# Tuning a minibinder against a stress-response barrel protein

Our target is a stress-response A/B barrel domain-containing protein from Pseudomonadota.

Here is its sequence: MITHVVLFKLLPGFTADSAPVQAFHAAMLELPGKIPLIKSWSCGFNTVPDAQAAHYVLVAGFESQADLFAYFEHPAHVAAVCCLDGAAELLFGDIGLKVR

And here is the starting binder: SLEREFEGLINYVEKVIAWGRANRYPSALMYLANVLHYHMRHALREFRESDAEGNPELLREFEEDMRELMEIAKKALKKFRAERKKVLARKAAQ

In silico complex, binder last:
């Protein structure tokens, strides 16, 4: 099981209310229904404002590395991420990678 | 060798990241390239720091993981090459 975590930091000029950000969120909420490879899913806007906090968080689970990358390439995922072109920067972390 | 071929693909993904950053590739492609690069470098580091040469079962596990990532990278190569072609065509038209 791989836990995939992404923190989204909105660029200056964008807020949660910005049209592309709302489109991104709507698309993200639909991904578990479109991508059977997703085994767990939690996403949403940061609730407590802070200079050190990201604006949006994804925590997702996958059974394998192959499934994670199939998710990246899935058209619905590509479309969701494209909503944020020019609007956000990403920081990611994966846990549960194989250890021998 | 598999290790050298795998490292060659890691170097290719590094070039994709550098070119993509300089040419403002779509976020979906940059995201894919960065995560793929991270997983591939992790796999290579784990292999090199292991005693797999003295343990055939462990060696097979490392090689299977590297082969899996190589197949993922080869599939993604089509997308990276298509985007590079778009960028070059755009620059030629300017």
């Amino acid at each position: 099981m791989i836990t995939h975590v992404v923190l989204f930091k909105l660029l200056p000029g964008f807020t949660a209310d910005s049209a592309p950000v709302q489109a991104f969120h709507a698309a993200m909420l639909e991904l578990p229904g479109k991508i059977p490879l997703i085994k767990s899913w939690s996403c949403g806007f940061n609730t407590v404002p802070d200079a050190q906090a990201a604006h949006y968080v994804l925590v997702a689970g996958f059974e394998s590395q192959a499934d994670l990358f199939a998710y990246f390439e899935h058209p619905a995922h590509v479309a969701a991420v494209c909503c944020l072109d020019g609007a956000a920067e990403l920081l990611f972390g994966d846990i549960g990678l194989k250890v021998r | 060798s598999l290790e050298r071929e795998f490292e060659g693909l890691i170097n290719y993904v590094e070039k994709v990241i550098a070119w993509g950053r300089a040419n403002r590739y779509p976020s979906a492609l940059m995201y894919l390239a960065n995560v793929l690069h991270y997983h591939m470098r992790h796999a290579l580091r784990e292999f090199r720091e292991s005693d797999a040469e003295g343990n055939p079962e462990l060696l097979r596990e490392f090689e299977e993981d590297m082969r899996e990532l190589m197949e993922i990278a080869k599939k993604a190569l089509k997308k990276f090459r298509a985007e590079r072609k778009k960028v070059l065509a755009r620059k030629a038209a300017q």

Every structure and binding effect we discuss is predicted by computer, not measured.

## Helix 2, helix 3 and the target's tail

Our first trial is His39 to Val, on the binder's helix 2. With valine installed, the binder is predicted to be far inferior. Histidine hydrogen-bonds to target Gln65 and Asp94 and rests against Phe69 and Leu97, whereas valine keeps only Phe69. A short hydrocarbon probably cannot serve this partly polar site. The starting design remains the current lead.

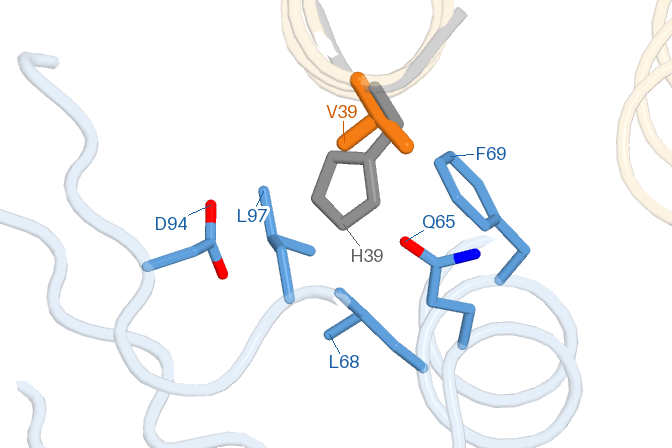
His39 to Val, with the old side chain gray, the new one orange, and target Gln65, Leu68, Phe69, Asp94 and Leu97 blue. Only one of the repeated predictions is pictured each time, with dashes for its possible hydrogen bonds; the text follows the consensus of the predictions, so the two can differ.

Next, on helix 3, we pair Glu61 to Asp with Lys75 to Arg. Together they seem to enhance predicted affinity. Glu61 only grazes target Arg100, but Asp61 forms salt bridges with Lys98 and Arg100 on the target's C-terminal tail. Arg75 turns a simple contact with target Glu73 into a salt bridge. Either charge pairing could explain the gain, and we carry both forward.

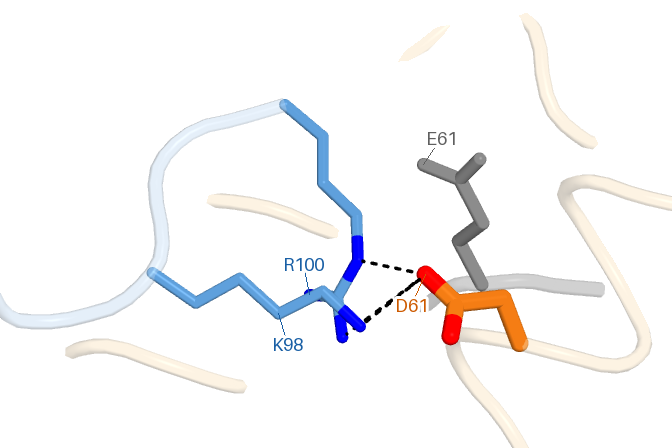
Glu61 to Asp, beside target Lys98 and Arg100.

Now take Asp61 to Leu with Phe62 to Met. Modelling suggests these make the binder less potent than the current lead. Uncharged leucine gives up the salt bridges, and position 62 shifts from target Arg100 to Val99. Hydrogen bonds to the tail's backbone also disappear, so the pair probably loosens the grip there.

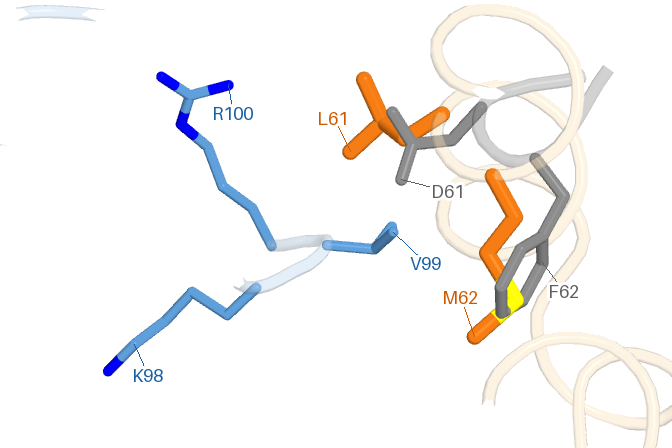
Asp61 to Leu and Phe62 to Met, with target Lys98, Val99 and Arg100.

Back on helix 2, we log Leu36 to Ile with Glu46 to Arg. Predicted affinity worsens. Isoleucine still meets target Phe69, and arginine keeps the hydrogen bond to target Arg100's backbone, but binder Asp61 and Asp65 each lose a salt bridge. Extra positive charge may unsettle the basic tail, though this trial cannot separate the substitutions.

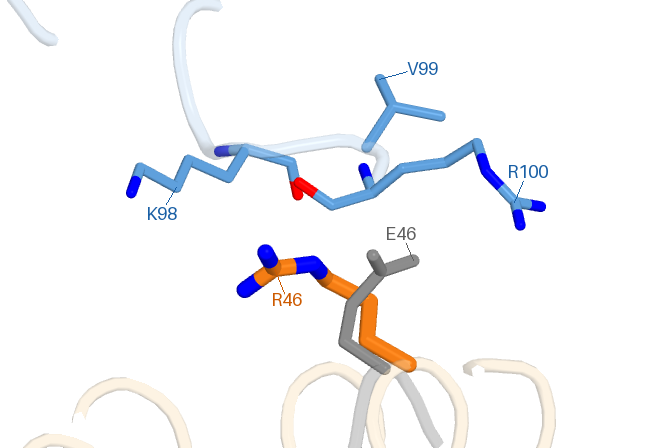
Glu46 to Arg, alongside target Lys98, Val99 and Arg100.

With Ser27 to Tyr and His39 to Met installed, we expect a much poorer binder. Tyrosine spreads over target Val81, Leu84 and Leu90 but forfeits serine's hydrogen bonds to Asp85. Methionine touches target Asp94 without histidine's hydrogen bond. The added packing apparently cannot repay those polar losses.

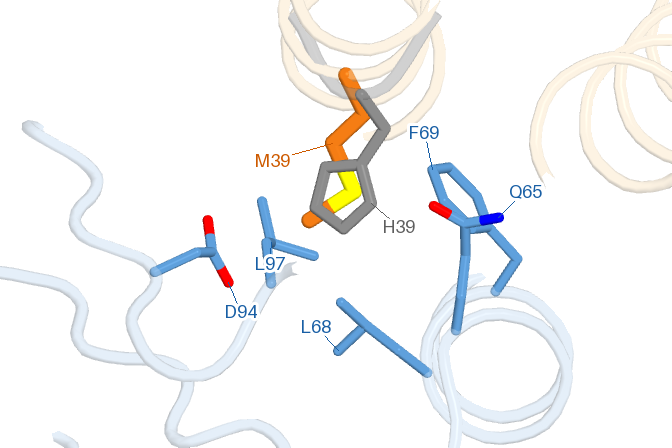
His39 to Met, among target Leu68, Phe69, Asp94 and Leu97.

What about His39 to Trp with His42 to Trp? The pair seems to leave computed affinity about intact. Trp39 keeps target Phe69 and Leu97 and hydrogen-bonds to Gln65 instead of Asp94. Trp42 stays against target Leu97 but loses the bond to Lys98's backbone. Perhaps position 39 suits a ring that can donate a hydrogen bond. We keep the current lead, with both histidines.

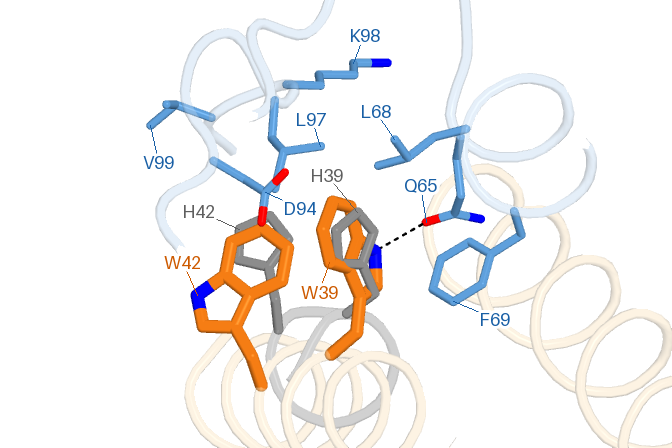
His39 to Trp and His42 to Trp, with target Gln65, Phe69, Asp94, Leu97 and Lys98.

## Around target Gln65 and Phe69

Asp65 to Glu, on helix 3, is predicted to leave the binder about as potent as the current lead. The longer acid retains the salt bridge to target Arg100 and drops the hydrogen bond to target Gln65, apparently at little cost. Aspartate stays.

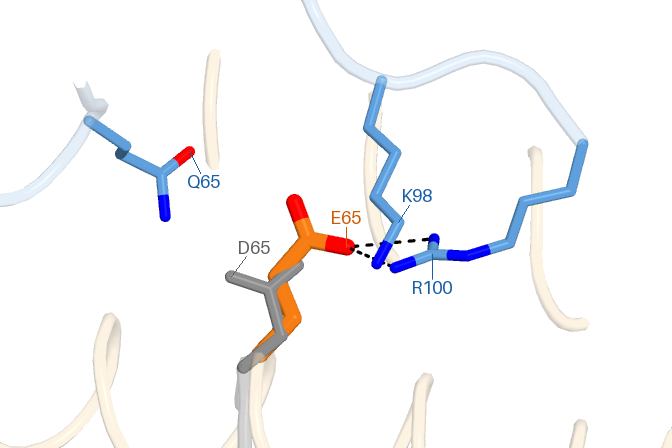
Asp65 to Glu, near target Gln65, Lys98 and Arg100.

Next comes Val35 to Met, in the middle of helix 2. Modelled affinity falls. Methionine keeps valine's aromatic partners, target Phe69, Phe72 and Phe92, and also reaches His4. But neighboring binder Leu32 loses target Phe72, which suggests that the longer chain disturbs a snug fit.

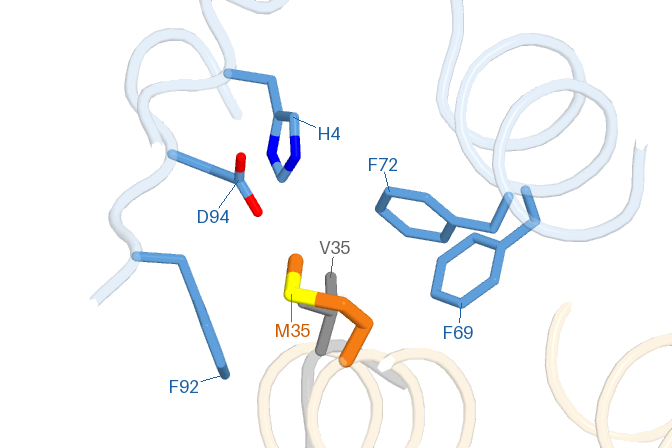
Val35 to Met, among target His4, Phe69, Phe72 and Phe92.

With Leu69 to His on helix 3, the prediction is an inferior binder. Histidine keeps leucine's contact with target Gln65 and adds a hydrogen bond to it. Meanwhile, binder His42 and Glu46 lose their hydrogen bonds to the tail, which may outweigh the local gain.

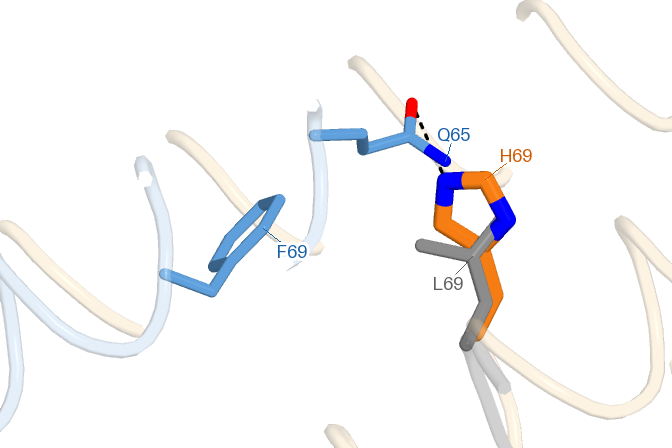
Binder Leu69 to His, beside target Gln65 and Phe69.

## From the start of helix 2 to the tail

Ala28 to Leu together with Leu69 to Phe seems to diminish predicted affinity sharply. Leu28 meets target Val78 and Val81, as alanine does, and the new phenylalanine adds contact with the target's own Phe69. Yet binder Tyr31 loses target His77 and Val81. Extra bulk may be wedging the surfaces apart, though we cannot say which substitution is responsible.

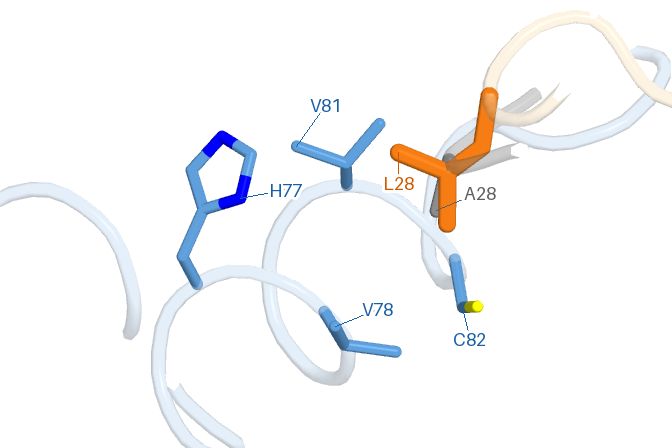
Ala28 to Leu, facing target His77, Val78, Val81 and Cys82.

Ser27 to Asp with Val35 to Ala is expected to render the binder less potent than the current lead. Asp27 keeps the backbone hydrogen bond to target Asp85, but replaces serine's side-chain bond with a close approach of like charges. Ala35 falls short of target Phe92. Repulsion and lost packing could both contribute.

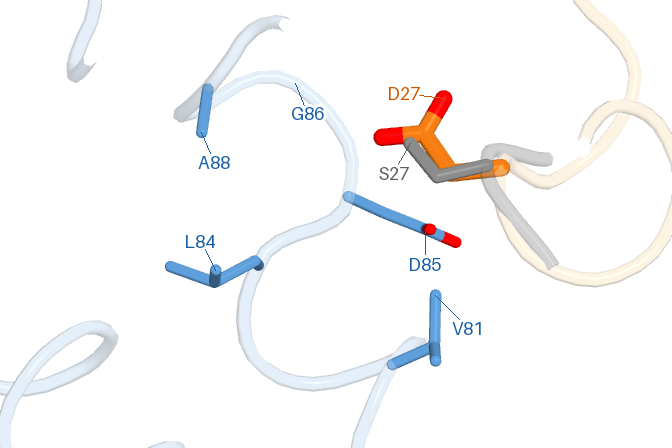
Ser27 to Asp, near target Val81, Leu84 and Asp85.

We now log Asp65 to Gln. Computed affinity is roughly maintained. The neutral amide only brushes the target, giving up the salt bridge to Arg100 and the hydrogen bond to target Gln65, and other tail contacts go too. The contacts don't explain why this costs so little. The current lead stands.

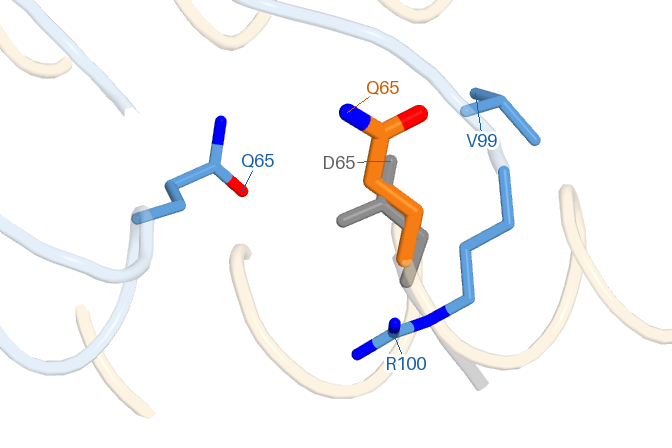
Binder Asp65 to Gln, with target Gln65, Val99 and Arg100.

With Tyr31 to Glu installed on helix 2, the binder is predicted to be superior. Tyrosine hydrogen-bonds to target His4 and nestles among Val6, Phe72, His77, Val81, Leu90 and Phe92. Glutamate just leans on Phe72 and hydrogen-bonds to His77. That new bond may help, but the contacts alone hardly explain a gain after so much lost packing. Glu31 joins the current lead.

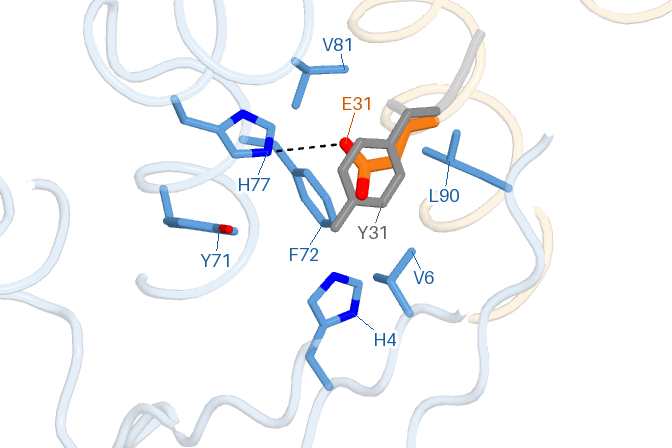
Tyr31 to Glu, among target His4, Val6, Phe72, His77, Val81 and Leu90.

Glu46 to Arg, this time alone, seems to diminish modelled affinity. Glutamate lies against target Val99 and hydrogen-bonds to Arg100's backbone, while arginine scarcely reaches either. Binder His42 and Asp61 also lose their bonds to target Lys98. Both trials with Arg46 fit the idea that this positive tail prefers an acidic neighbor.

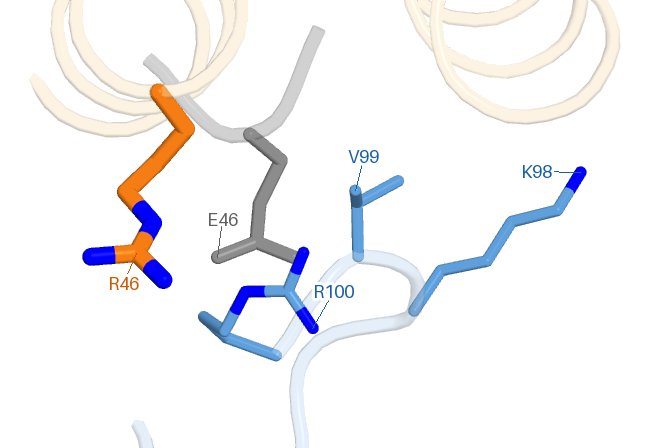
Glu46 to Arg, beside target Lys98, Val99 and Arg100.

## Along the face of helix 2

Val16 to Ala with Ser27 to Thr may, by prediction, make the binder more potent than the current lead. Position 16, on helix 1, has no lasting target contact either way. Thr27 preserves the hydrogen bonds to target Asp85 and, with its extra methyl group, adds packing against Val81 and Leu90. That is a plausible explanation, but neither substitution is tested alone. We carry both forward.

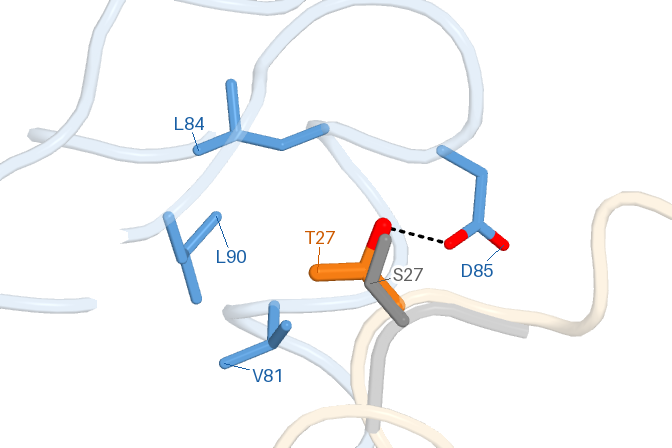
Ser27 to Thr, with target Val81, Leu84, Asp85 and Leu90.

Then we have Glu31 to Tyr with His39 to Val. Predicted affinity worsens greatly. Tyrosine regains its broad packing and its bond to target His4, giving up the bond to His77. Valine touches target Gln65, Phe69 and Leu97 but cannot hydrogen-bond to Asp94. The result echoes what we saw with Val39 alone.

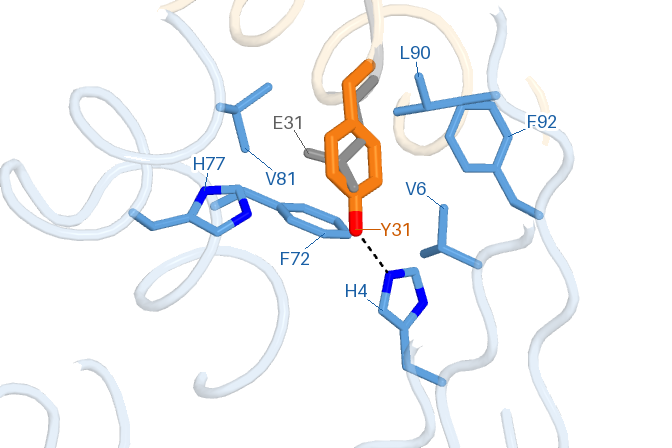
Glu31 to Tyr, among target His4, Phe72, His77, Leu90 and Phe92.

With Glu31 to Val and His39 to Ile installed, we expect a far inferior binder. Val31 contacts target Phe72 and Phe92, and Ile39 keeps Phe69 and Leu97, but the hydrogen bonds to target His77 and Asp94 vanish. Hydrophobic contact alone appears insufficient for this pair, and we keep neither substitution.

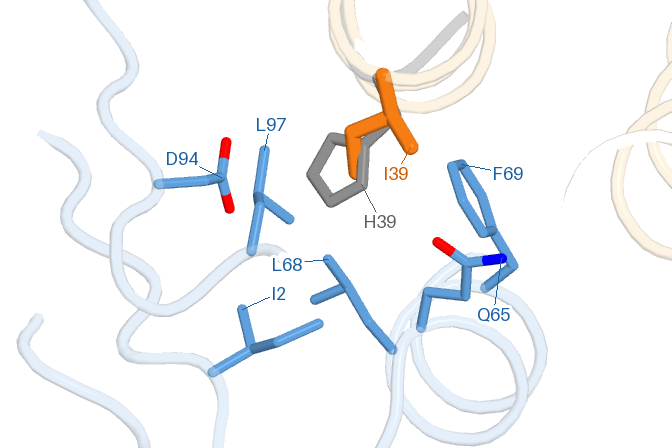
His39 to Ile, near target Gln65, Phe69, Asp94 and Leu97.

## The whole interface

The best design overall carries Val16 to Ala, Ser27 to Thr, Tyr31 to Glu, Glu61 to Asp and Lys75 to Arg. It is predicted to bind far better than the start, and its interface is modelled with confidence.

Here is its sequence: SLEREFEGLINYVEKAIAWGRANRYPTALMELANVLHYHMRHALREFRESDAEGNPELLRDFEEDMRELMEIAKRALKKFRAERKKVLARKAAQ

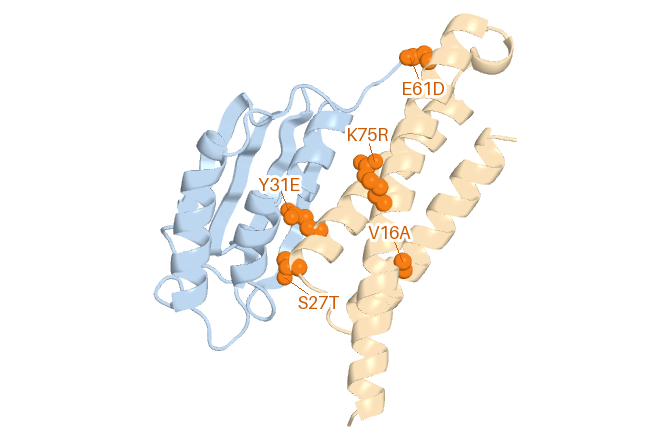
The final complex, with the target pale blue, the binder pale orange, and side chains that differ from the start as orange spheres.

So what does this target want? Along the binder's helix 2, the predictions favor modest hydrophobic side chains interspersed with hydrogen bonds. Ala28 sits against target Val78 and Val81, while Leu32, Val35 and Leu36 cover the target's phenylalanine patch. Position 27 does best with a small hydroxyl side chain facing target Asp85, and position 31 with glutamate facing His77. Position 39 appears to need a hydrogen-bonding ring, since every design with Val, Ile or Met there fares far worse.

Toward the edges, the predictions favor complementary charges: binder Glu46 and Asp61 by the basic tail, and Arg75 and Lys79 by target Glu73. Position 65 is forgiving, accepting Asp, Glu or Gln.

The predictions argue against Arg46, Met35 and His69 in the binder. With less certainty, because these substitutions come in pairs, they also discourage an acid or a large ring at 27, extra bulk at 28 and 69, alanine at 35, and removing the charge at 61.